# Tuning a minibinder against a Daphnia hydrolase domain

A phenylalanine on a surface loop stands out in this binding site, an aromatic ring in a region rich in lysine and arginine. It belongs to the target, haloacid dehalogenase-like hydrolase domain-containing protein 3 from Daphnia.

Target sequence: MGYKLITFDFTGTLMRFRKPPTVQYENIARLYGIEIKNKKVFHDNFKKAFKTVNEVHPNFGASTNLHWTEWWLNVVKHTFISAGIHDSPNLDATSWHLIKLYGTTAGWEVVPGVERVLQSLKQKDKKIGIISNMDPRLENILQEAGLRHYFEFVLPSYEVKCVKPQSDIFRLALERYSLLCKENTKPEECCHIGDSYNEDYLGAVQSGWNAILVNKFSNSLNSSNWCANFEEFHDRLLDSLINKK

Starting minibinder, 65 residues: MSMLVRYLVEKKGMTLKEALKKVAELLIEKGLVDEDEAEPMDMDDEDDLEYIVNKNEDKVDEIFK

Here is the predicted structure of the unmutated complex.
Amino acid sequence: MGYKLITFDFTGTLMRFRKPPTVQYENIARLYGIEIKNKKVFHDNFKKAFKTVNEVHPNFGASTNLHWTEWWLNVVKHTFISAGIHDSPNLDATSWHLIKLYGTTAGWEVVPGVERVLQSLKQKDKKIGIISNMDPRLENILQEAGLRHYFEFVLPSYEVKCVKPQSDIFRLALERYSLLCKENTKPEECCHIGDSYNEDYLGAVQSGWNAILVNKFSNSLNSSNWCANFEEFHDRLLDSLINKK
Amino acid sequence: MSMLVRYLVEKKGMTLKEALKKVAELLIEKGLVDEDEAEPMDMDDEDDLEYIVNKNEDKVDEIFK
Repeated sequence: MGYKLITFDFTGTLMRFRKPPTVQYENIARLYGIEIKNKKVFHDNFKKAFKTVNEVHPNFGASTNLHWTEWWLNVVKHTFISAGIHDSPNLDATSWHLIKLYGTTAGWEVVPGVERVLQSLKQKDKKIGIISNMDPRLENILQEAGLRHYFEFVLPSYEVKCVKPQSDIFRLALERYSLLCKENTKPEECCHIGDSYNEDYLGAVQSGWNAILVNKFSNSLNSSNWCANFEEFHDRLLDSLINKK
Repeated sequence: MSMLVRYLVEKKGMTLKEALKKVAELLIEKGLVDEDEAEPMDMDDEDDLEYIVNKNEDKVDEIFK
């Protein structure tokens, strides 16, 4: 009998941005008459704005009582304002357009090989969930992508006010699963799959779960706990999730 | 099958960042990356390099054509 609960990270694991965020920011801004002069500076402005807002308001504002839409407005507007764009109704419209866009498949695409893995696990009656450091838009993105039906639960960090790699989010995910499926599942019967060594792999292992890292650039994990992509995952590791002894 | 990045790290002794940069530069040079997506990227930033390589992994075999 394999694992009783299998969970996936979302960003960079199941789905990824269709375009770099600042390319999309520029494309949408152009619709509202806003032009960016220096793309490299603009890209850097985004990274700095994201880092700064996250440091002041961790977890999309959940820890500091800031609404996640205001969190993203701060990131988007500071990115543009740092590039010399004045605050204006057109910047407001650009900002809200981007917030809506990233709540849909206009902003996201499915990572290659993912759906085949999910189909195979579902065919074998494996119970699957999502644990993601994410704002509440996650549910709608999954529905639009046609992926929501694979998952017993979807747990964005914003909603539970804790983040990976904190053990609390893994404990809460297991509690959610146990209530939904009326099972008394233990941490060692769970496996978390993600692309971040620290947030996903170490976070899960430190919480008593099993873990698999799916990332092209793995450092030193054993081949049973790592693979480069979901095609290799399906071919080499999927059976261990289904039939672990 | 080893990825080109893994080959460069394990067989050529590159750091991960050096290998990512090499592969990203080759993908860009061969026109295998959208120029609009590549232009803003910082070729000294590992996250930007990972984006380029990961997004275009299915094209890595085309580098040598």

That phenylalanine is F217, and binder helices 1, 2 and 4 initially gather around it. Binder helix 3 and the following loop meet a second patch, formed by target P20, K39, K40, H43 and K47.

All structures and outcomes here are computed predictions, and none comes from an experiment. Each mutant changes one binder residue and is compared with the baseline, the best design up to that point.

## 1. P40->F

The predicted effect of P40->F is strongly negative. The proline in binder helix 3 rests against target K39 and H43, whereas the mutant cannot be placed reliably on the target. The phenyl ring may need more room than this spot offers, and the starting design remains the baseline.

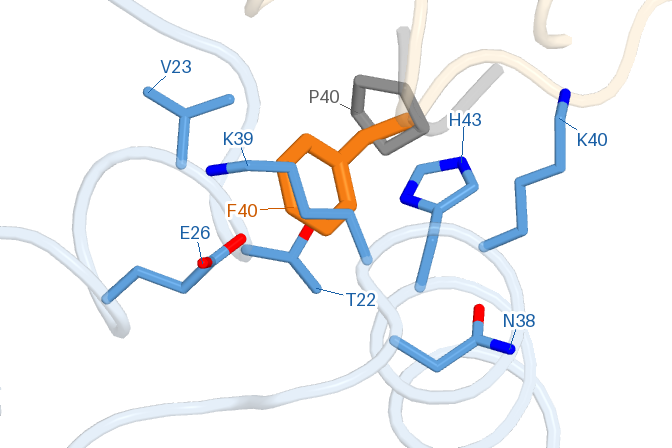
P40->F laid onto the baseline pose near target K39, K40 and H43, with the old side chain gray, the new one orange and target residues blue. The close-ups each come from a single predicted structure, whose polar contacts are dashed; some don't hold up in repeat predictions, and the text doesn't count them.

## 2. L16->Y

L16->Y has a large positive predicted effect. Both side chains reach target F217 from helix 2, but tyrosine offers ring-to-ring packing, which may suit it better.

Contacts also shift elsewhere. Binder M1 gains a backbone-to-backbone hydrogen bond with target A228, binder R6 a salt bridge with target E232, and binder E10 a contact with target F217. Binder V5 and M41 lose touch with target F217 and H43, respectively. The benefit may therefore reflect a wider resettling of the interface. This mutant becomes the baseline.

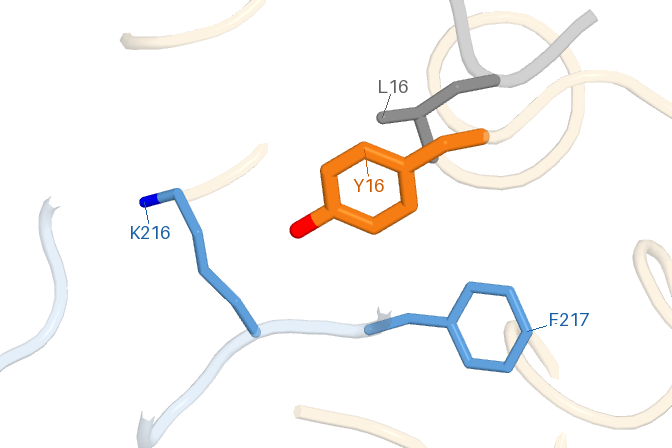
L16->Y beside target K216 and F217.

## 3. E39->D

For E39->D, the predicted effect is sharply negative. The helix 3 glutamate lies against target K39, and with aspartate no dependable binding arrangement emerges. The charge is the same, so shorter reach or aspartate's weaker preference for helices may be responsible. The binder keeps E39.

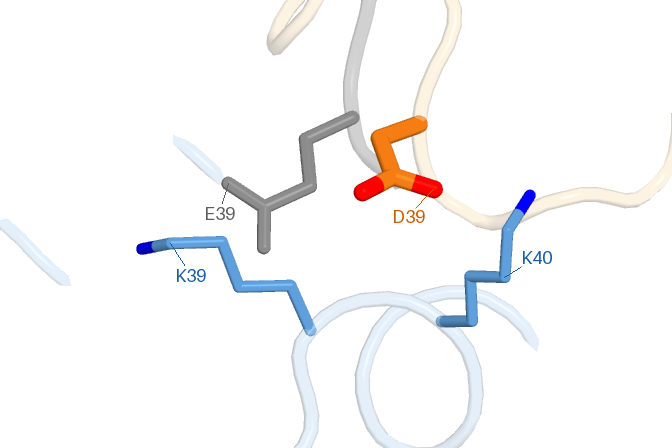
E39->D overlaid on the baseline pose, with target K39 and K40.

## 4. D36->E

D36->E is about neutral in its predicted effect. Aspartate in helix 3 only grazes target V23, while the longer glutamate settles against it. That closer contact brings no clear benefit, and the mutation is not carried forward.

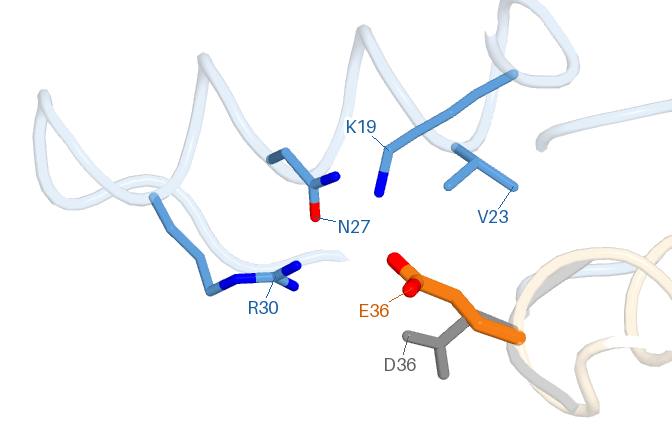
D36->E near target K19, V23, N27 and R30.

## 5. E50->V

A strongly negative effect is predicted for E50->V. In the baseline, this helix 4 glutamate forms a salt bridge with target K216, but valine makes no lasting target contact. Binder E57 picks up a contact with that lysine, while binder M1 loses its hydrogen bond and packing with target A228, and binder R6 loses its bridge to target E232. Valine may be too short to engage the target loop, with consequences further along the interface. The baseline stands.

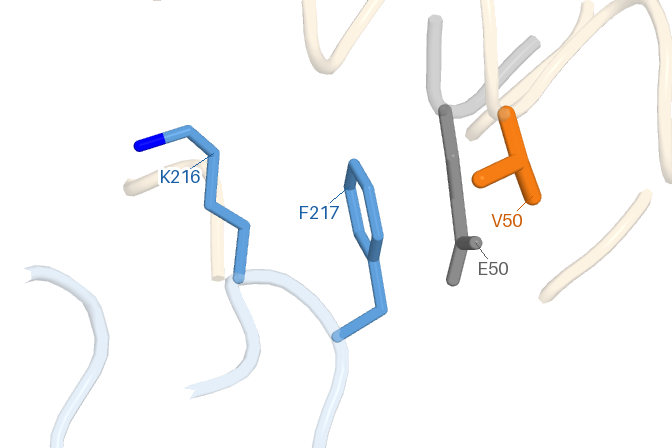
E50->V with target K216 and F217.

## 6. E37->Y

With E37->Y, the predicted effect is negative by a wide margin. The helix 3 glutamate sits against target P20, and the tyrosine mutant has no trustworthy placement. A bulky ring may fit poorly here, or the acid may be missed near target R18 and K19. The mutation is dropped.

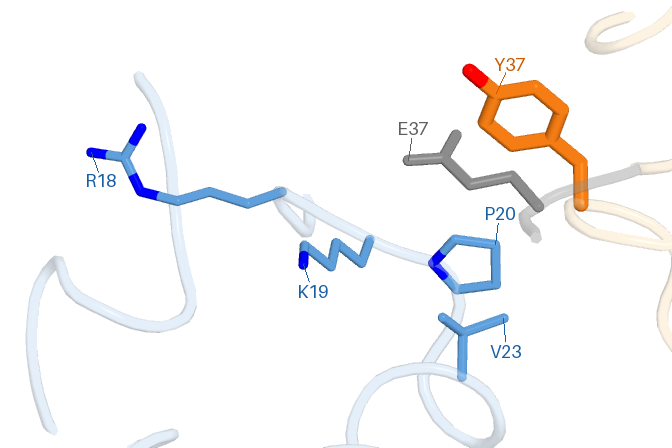
E37->Y among target R18, K19, P20 and V23.

## 7. D45->W

The predicted effect of D45->W is heavily negative. The binder's loop aspartate pairs with target K47, and tryptophan leaves the complex without a well-defined arrangement. Losing the salt bridge is a plausible cause, although added bulk could also matter. The binder retains D45.

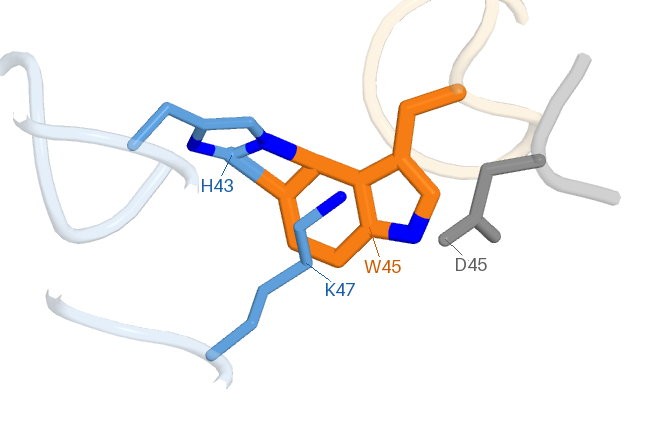
D45->W next to target H43 and K47.

## 8. E50->Y

E50->Y makes essentially no predicted difference. Tyrosine trades the salt bridge with target K216 for packing against target N215 and K216. Binder M1 leaves that lysine, gaining a backbone hydrogen bond with target N215 and contacts with target F217 and W226, while binder R6 and E10 lose contact with target F217.

Set beside the valine mutant, this suggests that reaching the target loop matters more at position 50 than carrying a charge. The baseline keeps its glutamate.

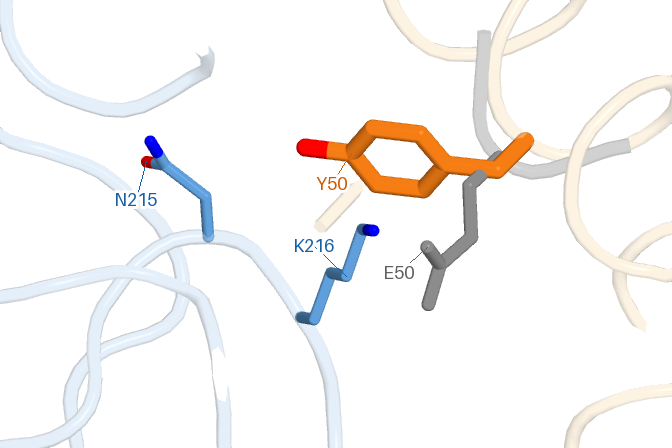
E50->Y alongside target N215 and K216.

## 9. R6->D

R6->D carries a large negative predicted effect. The helix 1 arginine lies against target F217 and W226 and bridges to target E232, though it is also near the like charge of target R236. With aspartate, the binder's placement becomes uncertain. A short acid offers the rings little surface and may repel the target's glutamate. Arginine stays.

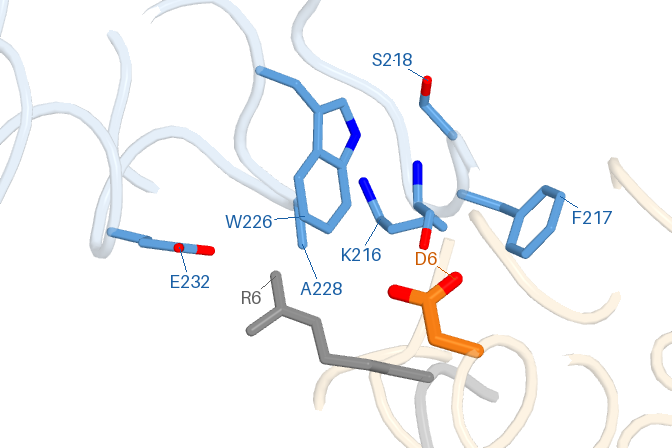
R6->D near target F217, W226 and E232.

## 10. R6->Y

The predicted effect of R6->Y is roughly neutral. Tyrosine preserves the contacts with target F217 and W226, giving up both the salt bridge to target E232 and the like-charge encounter with target R236. The bridge therefore looks dispensable when the packing survives. The baseline is unchanged.

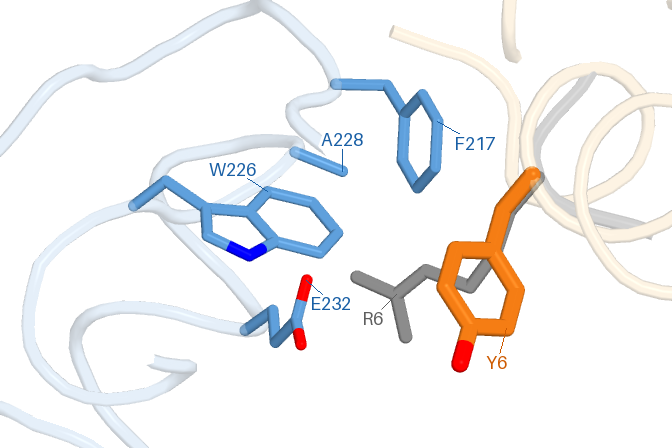
R6->Y with target F217, W226, A228 and E232.

## 11. P40->M

For P40->M, the predicted effect is severely negative. Proline touches target K39 and H43, but the methionine mutant finds no convincing position on the target. Since a flexible chain fares poorly just as phenylalanine does, size may be the shared problem. The mutation is set aside.

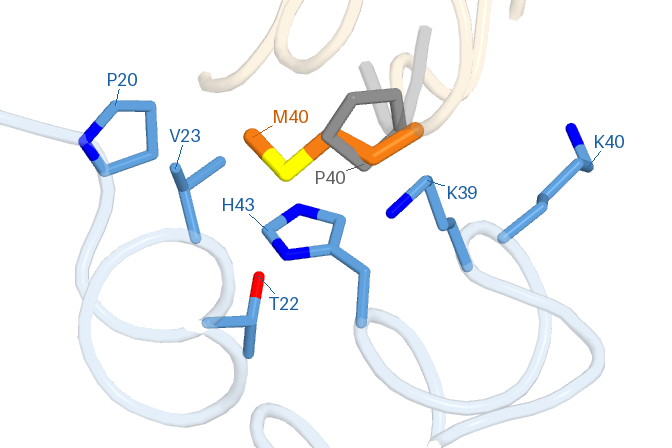
P40->M among target P20, V23, K39 and H43.

## 12. E57->S

E57->S has a negligible predicted effect. The helix 4 glutamate touches target N229 and hydrogen-bonds to it, while serine has no persistent target partner. That bond apparently adds little, perhaps because water can satisfy the same groups. Serine is not adopted.

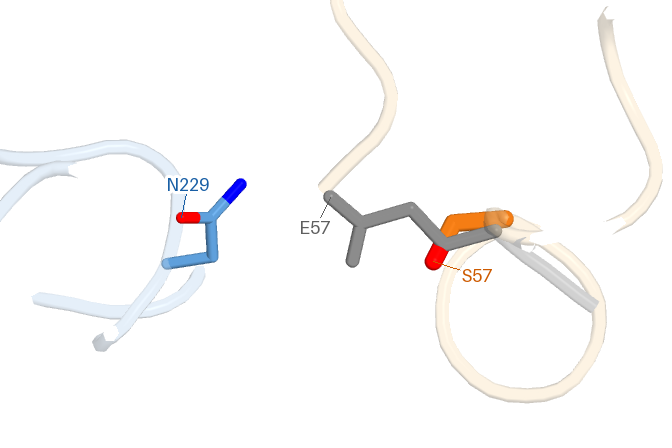
E57->S beside target N229.

## 13. E10->F

The predicted effect of E10->F is negative. Glutamate in helix 1 contacts target F217, and phenylalanine keeps that contact while adding target N219. These contacts do not explain the decline, and the binder keeps E10.

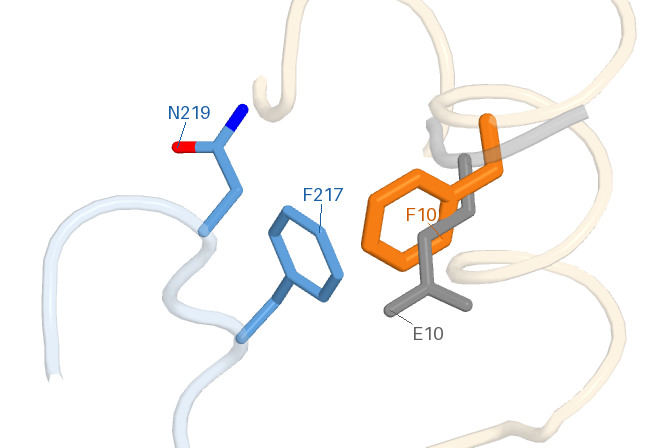
E10->F next to target F217 and N219.

## 14. R6->I

R6->I leaves the prediction about level. Isoleucine lacks arginine's salt bridge to target E232 but still lies against target F217 and W226. Arginine, tyrosine and isoleucine all supply hydrocarbon surface, which seems to be what this position needs. With no gain, the baseline holds.

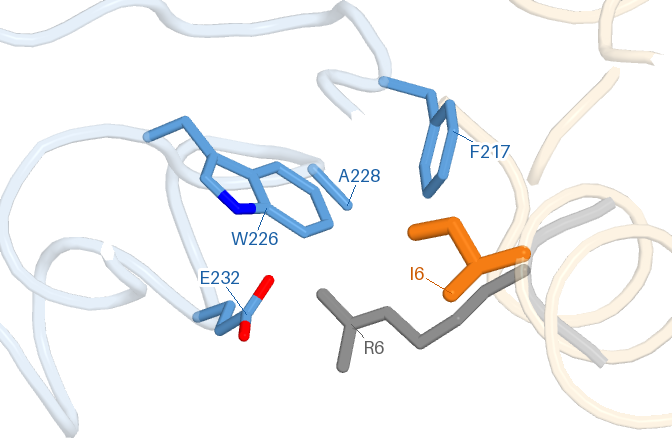
R6->I near target F217, W226 and E232.

## 15. M41->A

A large negative effect is predicted for M41->A. The binder's loop methionine rests on target P20 and makes a backbone hydrogen bond with target K40. With alanine, no reliable complex is predicted. Trimming the side chain probably removes nonpolar packing that holds the loop in place, and the mutation is discarded.

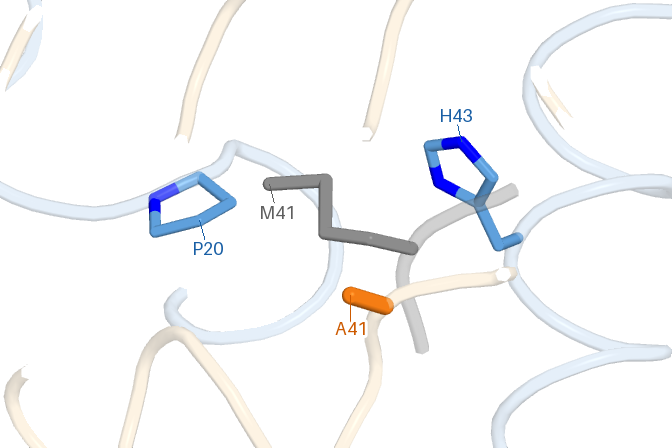
M41->A with target P20 and H43.

## 16. E10->M

With E10->M, the predicted effect is close to neutral. Methionine contacts target F217 just as glutamate does. Both are flexible and unbranched, so they may adapt here more easily than phenylalanine's rigid ring. Glutamate remains in the baseline.

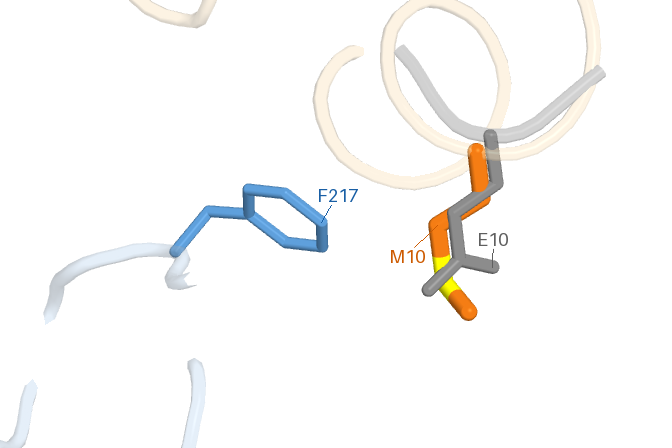
E10->M beside target F217.

## 17. M41->S

M41->S has a strongly negative predicted effect. Methionine's contact with target P20 and backbone hydrogen bond with target K40 give way to an unresolved binding arrangement. Nonpolar alanine and polar serine both fare poorly, which points to the loss of the long hydrophobic side chain. Methionine is retained.

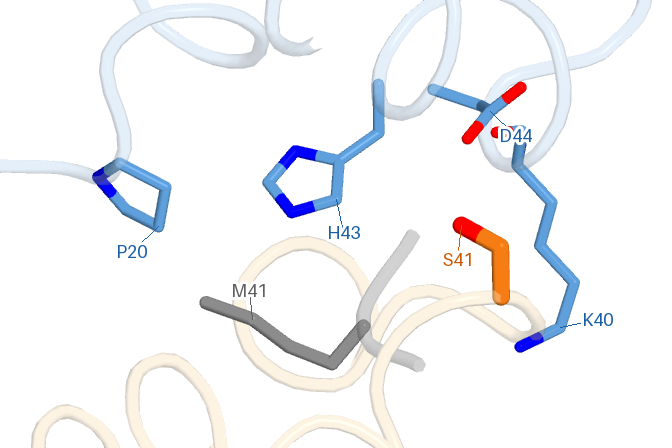
M41->S superimposed on the baseline pose, with target P20, K40, H43 and D44.

## 18. P40->V

The predicted effect of P40->V is positive. Valine keeps proline's contacts with target K39 and H43 and adds target P20 and V23. Its compact, branched shape may fill a space that phenylalanine and methionine overrun.

Binder D34 and D36 also gain salt bridges with target K19, and binder D36 now rests against target V23. In exchange, binder N54 loses a backbone hydrogen bond with target R16, and binder K55 a salt bridge with target E109. This mutant becomes the baseline.

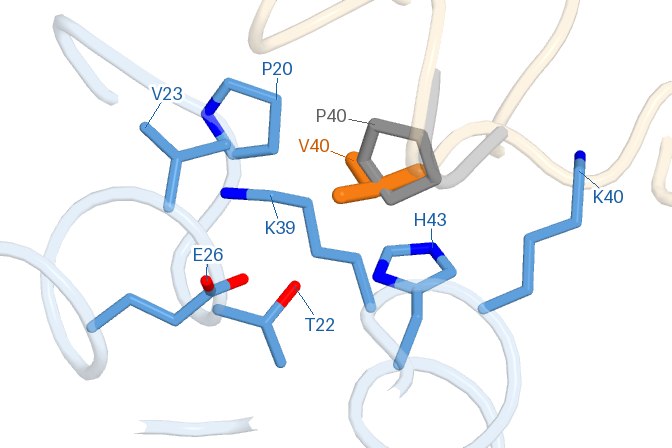
P40->V among target P20, V23, K39 and H43.

## The final design

The best design overall is L16->Y + P40->V. Relative to the start, the predicted effect is strongly positive, and the interface is modelled with confidence.

Final sequence: MSMLVRYLVEKKGMTYKEALKKVAELLIEKGLVDEDEAEVMDMDDEDDLEYIVNKNEDKVDEIFK

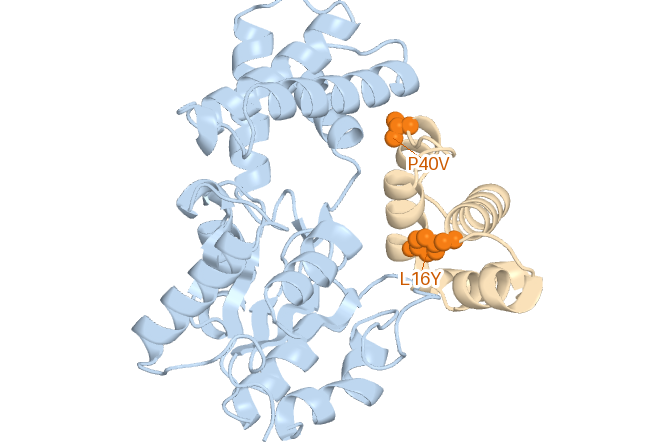
The whole final complex, with the target pale blue, the binder pale orange and the side chains of binder Y16 and V40 as orange spheres.

## What this target wants from a binder

Around target F217 and W226, the predictions favor tyrosine over leucine at binder position 16 and ample hydrocarbon surface at position 6, where arginine, tyrosine and isoleucine perform alike. Position 10 does better with flexible glutamate or methionine than with phenylalanine. Position 50 appears to need a side chain that reaches target K216, as glutamate and tyrosine do.

Around target P20, V23 and H43, they favor compact valine at binder position 40 and methionine at 41. They also favor keeping binder E37, E39 and D45, acids that meet target K19, K39 and K47, respectively. Binder positions 36 and 57 each tolerate the one alternative tried.

The changes to avoid, by these predictions, are large side chains at binder position 40, small ones at 41, aspartate at 6 or 39, valine at 50, and bulky aromatics in place of the acids at 37 and 45.